Researcher: The target is an MmcQ-like protein from Actinomycetota: MTRDLLVQICLEQPEAIEDFPFGEHVSVFKVGGKMFALLPFGSDVVSVTVKCDPGKAESLRQKYSAVRASNFHKKHWNRVFLDGSIPLKEIQEWIEDSYDLVVDNLPKTLRSRLQQEIRDLGD

The starting design is a nanobody: QVQLQESGGGLVEAGGSLRLSCLGSGLTFGFAAMGWFRQAPGKEREFVASIITETGSTNYADSVKGRFTISRDNAKNTVYLQMSSLKPEDTAVYYCAGYTSSSQTVWGQGTQVTVSS

Predicted complex (target, then binder):
């Protein structure tokens, strides 16, 4: 199931946790208390919303019709529809990139520990 | 700082209607989700309704289903609670809440709703 695979990718990130703000209509994936992915329930087409640098976010929206600006954060977040037009590997890379962006802005001690853990996984 | 401000509370007779509004300010981000909670005297704050910004999907507490409608105006960064068929049991302070990308819940200051029999 495609949604379950996205959940797995999100939870494989170091110290990622899943939360359900205001009920089980959306999954939010967090590291260090900060959101890096959002995954709605109940859609006909599964989507994941991820953080992205604004220039790259705009470029991806221009390149892919399945990539749209997030309704809650149009500049720094993209909503990616899993309609079959984008390889899952690329979507996985964008989830990982979002995670890394969030970690880069965490407090120094936590950021340094998580960045070392990420480097160790890349080995 | 992101802030929420409620309005629209007041005194209403049982069977009546009210519309609550909640205006978000501090405009750097939208909320991933917004909702309404309420607290009656001597009780804990309880969930009333929520709406997910990405999809517009709504959720309601069983006690208000069919009587209350949450809606959102994306252009105005505003969420509403349309309350109808009000009962004395709905008497409470109603709080707006928003969930941020920093995983913080931002609360409004509350607006009193009093339903007389």
């Amino acid at each position: 199931m495609t949604r379950d695979l996205l959940v797995q990718i999100c939870l494989e990130q170091p110290e990622a946790i899943e939360d359900f703000p205001f009920g089980e209509h959306v999954s939010v994936f967090k590291v260090g208390g900060k959101m890096f992915a959002l995954l709605p329930f109940g859609s006909d087409v599964v989507s994941v919303t991820v953080k992205c640098d604004p220039g790259k976010a705009e470029s991806l929206r221009q390149k892919y019709s399945a990539v749209r600006a997030s309704n809650f954060h149009k500049k720094h977040w993209n909503r990616v529809f899993l309609d079959g037009s984008i390889p899952l590997k690329e979507i996985q890379e964008w989830i990982e990139d979002s995670y890394d962006l969030v970690v880069d802005n965490l407090p120094k001690t936590l950021r340094s520990r998580l960045q070392q853990e990420i480097r160790d996984l890349g080995d | 700082q992101v802030q929420l401000q409620e309005s629209g509370g007041g005194l209403v007779e049982a069977g009546g209607s009210l519309r609550l509004s909640c205006l978000g300010s501090g405009l750097t981000f939208g909320f991933a989700a917004m909702g309404w909670f309420r607290q009656a005297p001597g009780k804990e704050r309880e969930f009333v309704a929520s709406i997910i910004t990405e999809t517009g999907s709504t959720n309601y507490a069983d006690s208000v289903k069919g009587r209350f409608t949450i809606s959102r105006d994306n252009a105005k960064n505003t969420v509403y609670l349309q309350m109808s068929s009000l009962k004395p049991e709905d008497t409470a302070v109603y709080y707006c809440a928003g969930y941020t990308s920093s995983s913080q819940t931002v609360w409004g200051q509350g607006t009193q709703v009093t339903v007389s029999s």

How does it sit?

Modeller: All structures and outcomes here are computed rather than measured, and numbering runs sequentially along each chain, not by an antibody scheme. Target Phe22 rests among the nanobody's Ala33, Phe37, Ser50, Ala97, Tyr99 and Thr105. CDR1 lies against target Met35, Phe72 and His73. In CDR2, Glu54 hydrogen-bonds with target Thr49, Ser70, Asn71 and Arg79, partly through its backbone. In CDR3, Ser101 pairs backbone to backbone with target Met35.

Researcher: Take tryptophan in place of Ala32 in CDR1 and histidine in place of Asn59 in CDR2. Is that mutant affinity-enhancing, affinity-reducing or neutral?

Modeller: Predicted to be affinity-reducing. Ala32 touches target Met35 and Phe72; tryptophan also reaches Pro21, Phe22, Val28 and Leu38. His59 keeps the hydrogen bond to target His25. But the nanobody's Ser50 and Tyr99 lose hydrogen bonds, and Thr105 leaves target Phe22, so the bulky ring may unsettle the fit. The starting design remains the parent sequence.

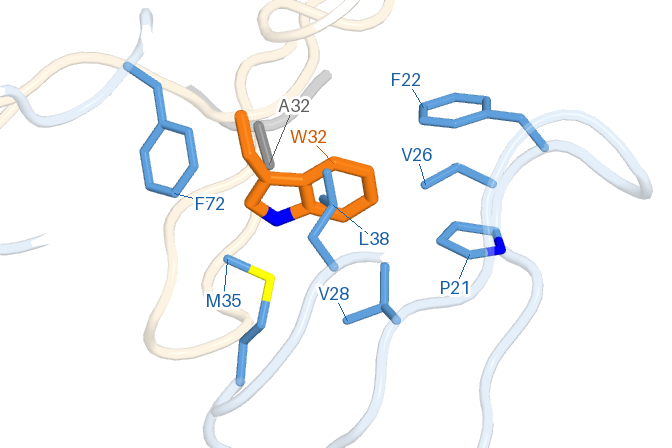
Tryptophan in place of Ala32 near target Pro21, Met35 and Phe72, with old side chains gray, new ones orange and target residues blue. Only one of the repeated predictions is pictured each time, with dashes for its possible hydrogen bonds; the description keeps to bonds found in a majority of the models.

Researcher: Is serine in place of Gly35 in CDR1, with glutamate in place of Tyr99 in CDR3, likely to strengthen binding?

Modeller: No, it probably weakens it greatly, and no reliable pose emerges. Gly35 only grazes target Phe22, whereas Tyr99 covers target Pro21, Phe22 and Val28 and hydrogen-bonds to Asp19. Glutamate would remove that ring and bring like charges together, a plausible cause.

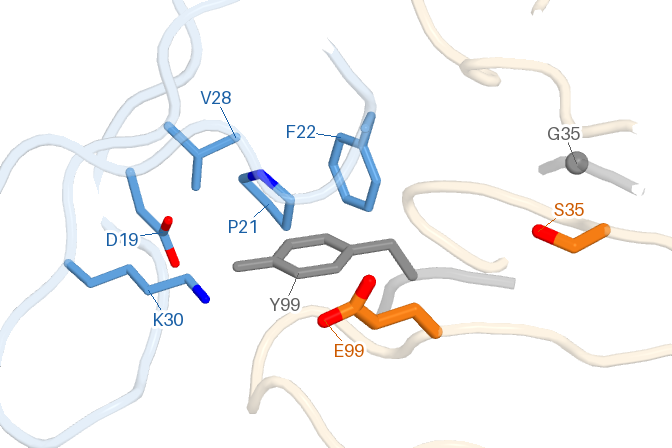
Glu99 and Ser35 with target Asp19, Pro21 and Phe22.

Researcher: Suppose CDR3 has threonine in place of Ser101 and aspartate in place of Ser102. Would it be a poorer binder?

Modeller: No, a better one by prediction, and it becomes the parent sequence. Thr101 keeps the backbone bond and, with its extra methyl, nestles against target Met35 and Phe72. Ser102 hardly reaches target Lys34, while Asp102 forms a salt bridge with it. Either could explain the gain.

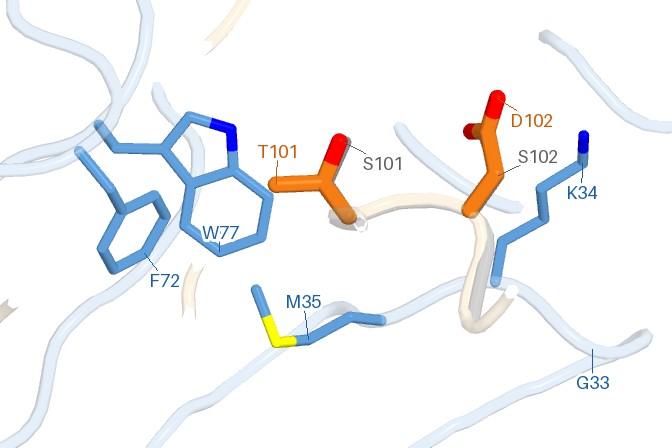
Thr101 and Asp102 with target Lys34, Met35 and Phe72.

Researcher: How would you classify proline in place of Ala32 with glycine in place of Ser103 in CDR3?

Modeller: Affinity-enhancing in the prediction, so both are carried forward. In the parent, Ala32 touches only target Phe72; proline adds Met35 and may stiffen CDR1. Gly103 gives up serine's contacts with target Lys30 and Gly33, but the nanobody's Tyr99 now hydrogen-bonds to that lysine, perhaps using the vacated room.

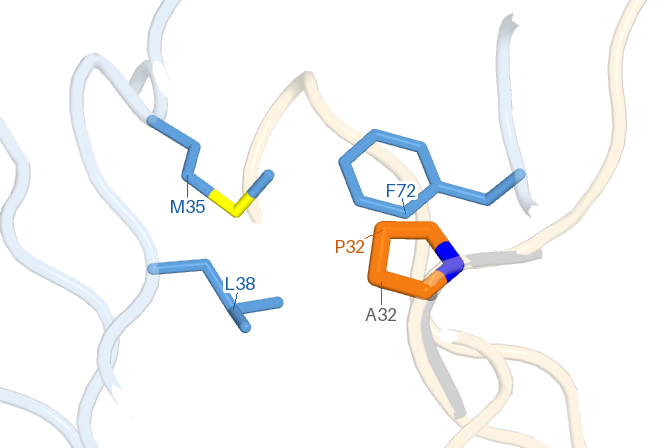
Pro32 with target Met35, Leu38 and Phe72.

Researcher: Are serine in place of Gly30 and leucine in place of Met34, both in CDR1, likely to strengthen binding?

Modeller: No, probably neutral, so the parent sequence stays. Ser30 loses glycine's backbone bond to target Phe72, and the nanobody's Phe29 leaves target His73, suggesting these contacts matter little. Residue 34 only brushes target Phe22 either way.

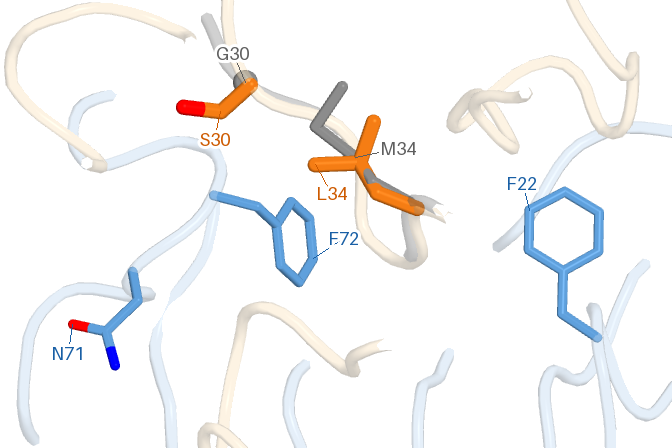
Ser30 and Leu34 with target Phe22 and Phe72.

Researcher: Suppose CDR1 has isoleucine in place of both Thr28 and Ala33, and serine in place of both Phe29 and Gly30. Would binding suffer?

Modeller: No, it is expected to improve, and this becomes the parent sequence. Ile33 keeps alanine's contacts with target Pro21 and Phe22 and extends to Val26. Residue 28 has no lasting contact either way, the serines give up the contacts with target His73 and Phe72, and the nanobody's Tyr99 loses its bond to target Asp19. Better hydrophobic filling by Ile33 is the likeliest reason, though it is not isolated.

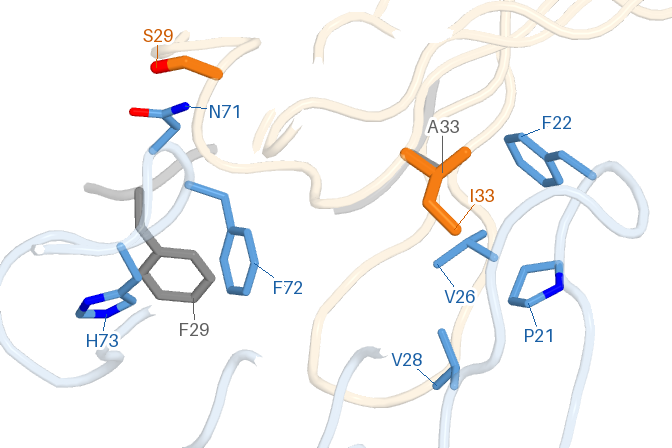
Ile33 and Ser29 with target Pro21, Phe22, Val26 and His73.

Researcher: Classify lysine in place of Ser30, threonine in place of Pro32, aspartate in place of Ile52 and tryptophan in place of Glu54.

Modeller: Strongly affinity-reducing, as modelled. Asp52 abandons isoleucine's packing against target His25 and Val26. Trp54 reaches target His73 and Trp77 but loses all of glutamate's hydrogen bonds, gaining one to His73. Thr32 trades target Phe72 for Leu38, and the nanobody's Lys30 stays peripheral. The CDR2 losses look the most costly.

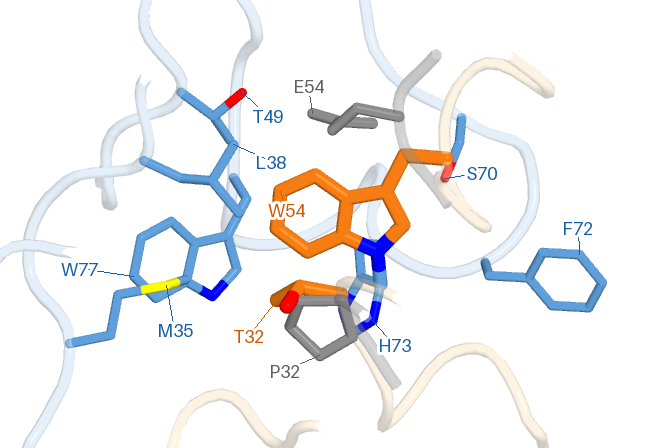
Trp54 and Thr32 with target Met35, Thr49, Ser70 and His73.

Researcher: Is tyrosine in place of Glu54, with methionine in place of Thr101, likely to strengthen binding?

Modeller: No, it probably weakens it. Tyr54 lies against target Asn71, Phe72 and Arg79 without glutamate's hydrogen bonds. Met101 keeps threonine's packing on target Met35, Phe72 and Trp77 but loses the backbone bond. Packing alone seems a poor substitute.

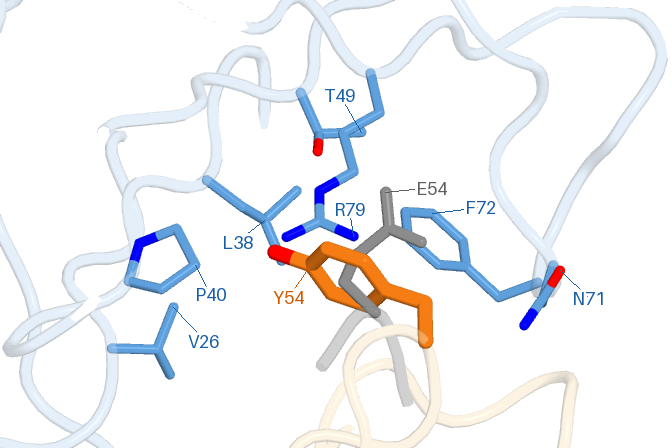
Tyr54 with target Thr49, Asn71, Phe72 and Arg79.

Researcher: Suppose we have valine in place of both Pro32 and Tyr99, lysine in place of Ile33 and histidine in place of Glu54. A poorer binder?

Modeller: Yes, far poorer by prediction, with no dependable pose to inspect. Lysine would bring charge to the hydrophobic patch at target Phe22, valine removes Tyr99's ring, and histidine replaces Glu54's carboxylate. The blame cannot be apportioned.

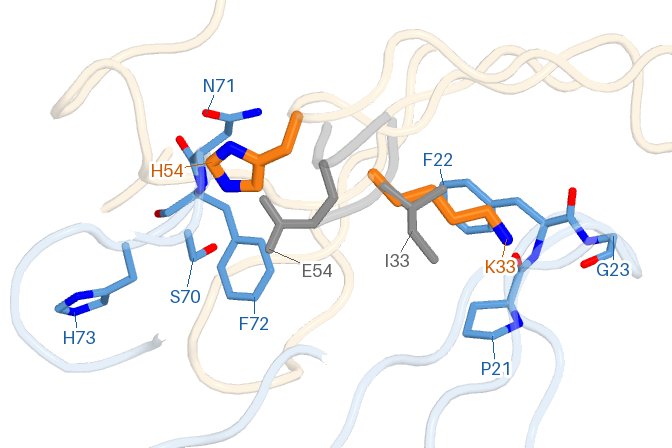
His54 and Lys33, overlaid on the parent's pose, with target Phe22, Ser70 and Asn71.

Researcher: How do you class leucine in place of Ser29, Asp102 and Gly103, with glutamine in place of Met34?

Modeller: Predicted to be strongly affinity-reducing. Leu102 touches target Lys34 but cannot form the salt bridge. Leu103 presses against target Lys30, Gly33, Lys34 and Met35, while the nanobody's Tyr99 loses its bond to that Lys30. Leu29 and Gln34 make little or no contact. These lysines seem to favor polar partners, though Gln34 could also disturb the nanobody's core.

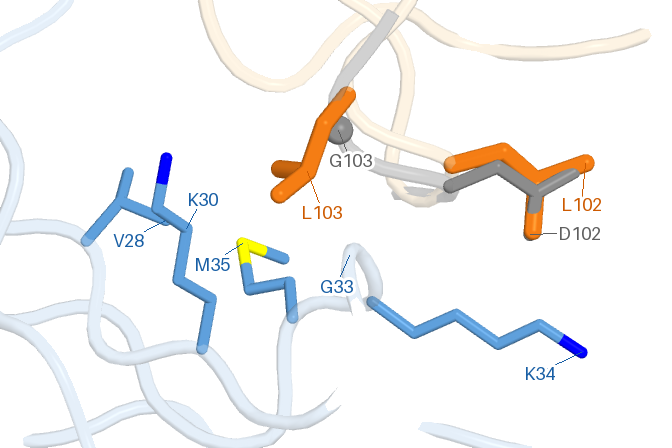
Leu102 and Leu103 with target Lys30, Gly33 and Lys34.

Researcher: Are arginine in place of Ser30 and aspartate in place of Phe31, in CDR1, likely to strengthen binding?

Modeller: No, they probably weaken it greatly, and the complex has no trustworthy pose. Both original residues only skim target Phe72, so contacts don't explain this. Phe31 might support the loop's shape.

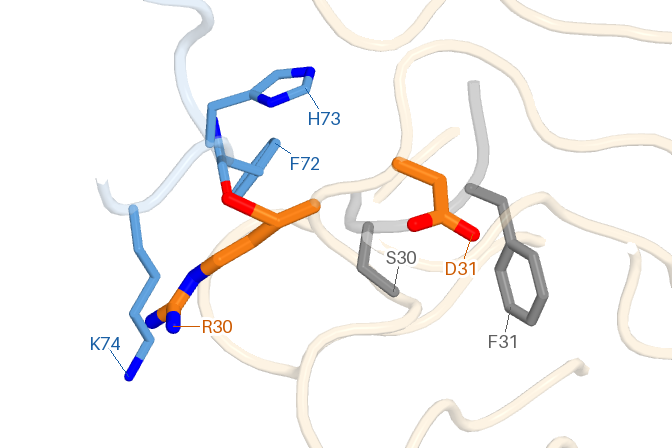
Arg30 and Asp31 with target Phe72, His73 and Lys74.

Researcher: With asparagine in place of Ile33 and arginine in place of Asp102, would the nanobody bind more poorly?

Modeller: Yes, it is expected to. Asn33 keeps target Phe22 but loses Pro21 and Val26. Arg102 forfeits the salt bridge and hardly meets target Lys34, as might be expected of two positive charges.

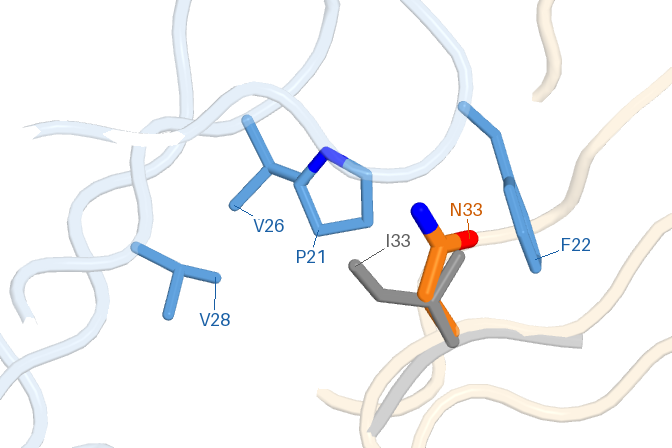
Asn33 with target Pro21, Phe22 and Val26.

Researcher: Classify asparagine in place of Ser29, arginine in place of Ser50, aspartate in place of Thr101 and serine in place of Thr105.

Modeller: Computed to be strongly affinity-reducing. Arg50 touches target Phe22 and His25 but loses serine's bond to the Phe22 backbone, and the nanobody's Ser105 and Phe47 also slip from that residue. Asp101 loses threonine's packing and backbone bond, probably because a carboxylate suits target Met35, Phe72 and Trp77 poorly. Asn29 remains marginal.

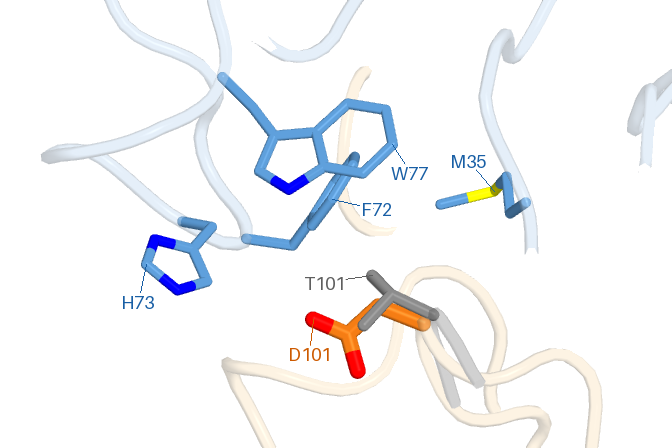
Asp101 with target Met35, Phe72 and Trp77.

Researcher: Is binding likely to strengthen with threonine in place of Ser29, isoleucine in place of both Thr55 and Asn59, and asparagine in place of Tyr99?

Modeller: No, it probably weakens greatly. Thr29 gains a hydrogen bond to target Asn71, Ile55 keeps target Pro40, and Ile59 adds target Gly23. But Asn99 loses target Val28 and the bond to Lys30, apparently lacking tyrosine's reach. The nanobody's Thr53 also leaves target Asn71 and Phe72, and Glu54 loses its bond to target Thr49.

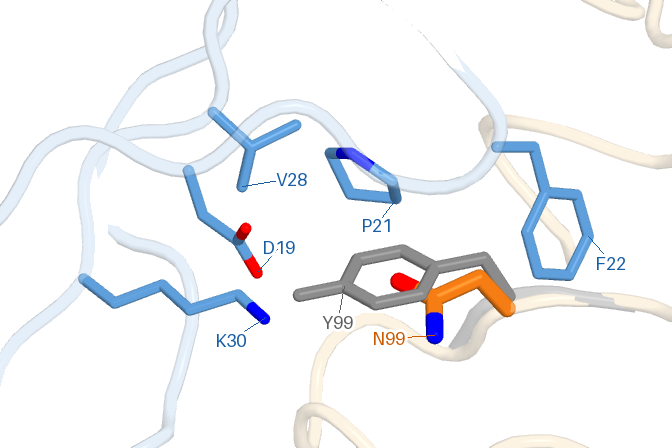
Asn99 with target Pro21, Phe22, Val28 and Lys30.

Researcher: Suppose we have lysine in place of both Ser30 and Ser50, leucine in place of Phe31 and histidine in place of Ile33. Is it a poorer binder?

Modeller: Yes, much poorer by prediction, without a credible pose. Residues 30 and 31 have little contact to lose, but Ile33 and Ser50 both line the pocket for target Phe22. Larger polar replacements may crowd it.

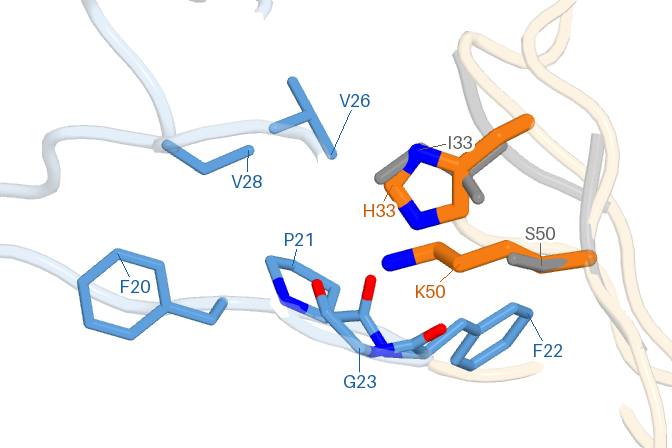
His33 and Lys50, overlaid on the parent's pose, with target Pro21, Phe22 and Val26.

Researcher: How would you classify aspartate in place of Glu54 with arginine in place of Thr55?

Modeller: Strongly affinity-reducing in the model. Aspartate keeps the charge and some bonding to target Asn71 and Arg79, but loses the hydrogen bonds to Thr49 and Ser70, presumably being one carbon too short. Arg55 still touches target Pro40, though its added charge and bulk may contribute.

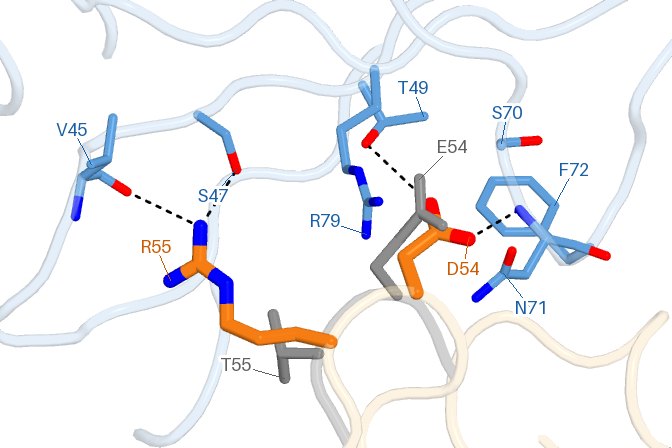
Asp54 and Arg55 with target Thr49, Ser70, Asn71 and Arg79.

Researcher: Are valine in place of Gly98 and aspartate in place of Gly103, both in CDR3, likely to strengthen binding?

Modeller: No, they probably weaken it. Asp103 gains a salt bridge with target Lys30 but sits near the like-charged Asp19. The nanobody's Tyr99 loses its bond to that lysine, and Thr101 leaves target Phe72 and Trp77. Val98, like glycine, scarcely meets target Phe22, but may distort the loop.

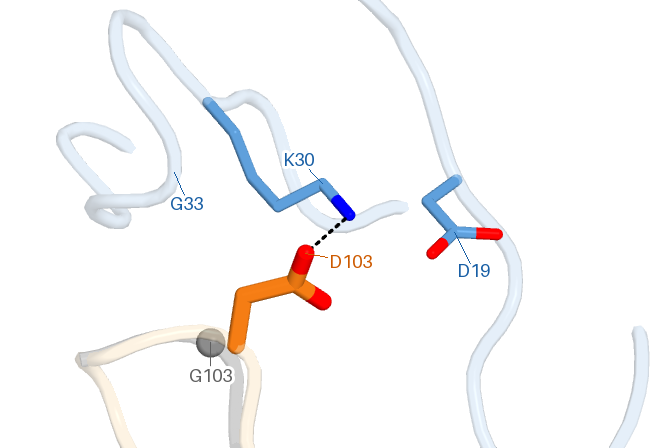
Asp103 with target Asp19, Lys30 and Gly33.

Researcher: Suppose CDR3 has tryptophan in place of Ala97, isoleucine in place of Gly98, glutamate in place of Thr101 and asparagine in place of Asp102. Would binding be poorer?

Modeller: Yes, far poorer, the prediction says. Trp97 adds target Pro21, but the nanobody's Tyr99 and Thr105 lose target Phe22, suggesting an overfilled pocket. Ile98 makes no stable contact, Glu101 retains only its backbone bond, and uncharged Asn102 loses the salt bridge.

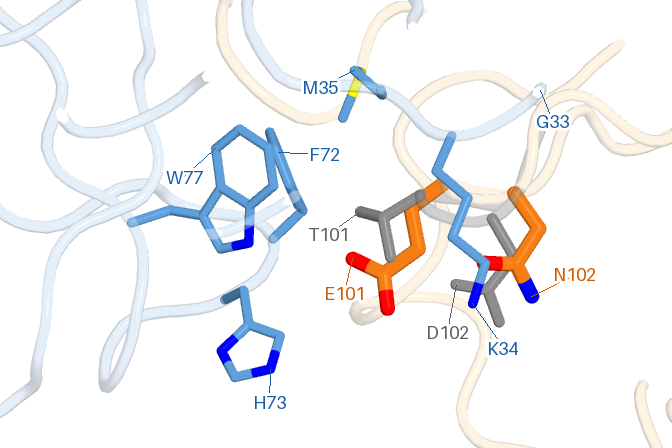
Glu101 and Asn102 with target Lys34, Met35, Phe72 and Trp77.

Researcher: Classify methionine in place of Ile52 with aspartate in place of Gly98.

Modeller: Predicted to be strongly affinity-reducing. Met52 keeps target His25 and Val26 and adds Pro40, while Asp98 only grazes target Phe22, so contacts don't account for it. Every mutant replacing Gly98 fares worse, hinting that CDR3 needs glycine there.

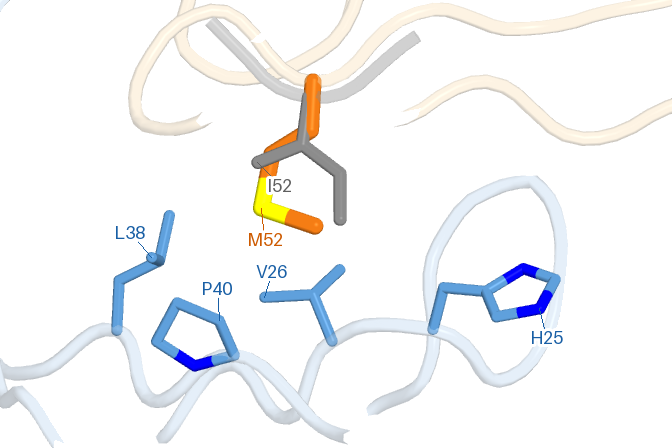
Met52 with target His25, Val26 and Pro40.

Researcher: Which design is best overall?

Modeller: The last parent sequence, carrying Ile28, Ser29, Ser30, Pro32, Ile33, Thr101, Asp102 and Gly103. Its modelled interface is confident, and it is predicted to bind far better than the start: QVQLQESGGGLVEAGGSLRLSCLGSGLISSFPIMGWFRQAPGKEREFVASIITETGSTNYADSVKGRFTISRDNAKNTVYLQMSSLKPEDTAVYYCAGYTTDGQTVWGQGTQVTVSS

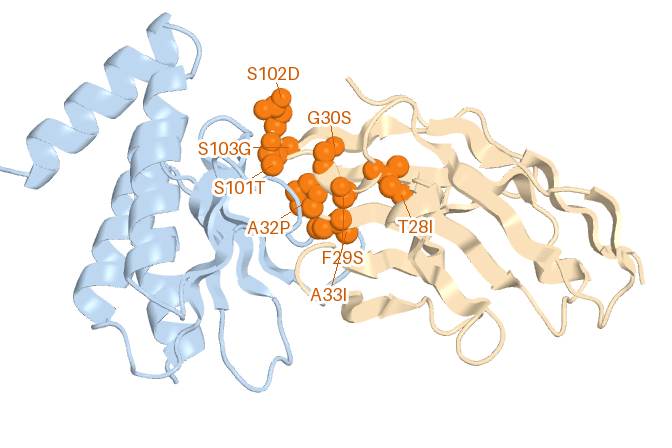
The whole final complex, target pale blue and nanobody pale orange, with side chains that differ from the start as orange spheres.

Researcher: What does this target want from a binder?

Modeller: Every mutant combines mutations, so individual preferences are inferred. The predictions favor a snug, uncharged pocket for target Phe22: hydrophobic Ile33, aromatic Tyr99 and small Ser50 and Ala97, backed by Phe37, Phe47 and Thr105. Ile52 covers target His25 and Val26, and compact Pro32 and Thr101 suit target Met35 and Phe72. They also favor glutamate's length and hydrogen bonding at 54, a negative charge at 102 facing target Lys34, and glycine at 98 and 103. They disfavor bulk or charge in the Phe22 pocket, acids at 101, and extra packing that comes at the expense of existing hydrogen bonds.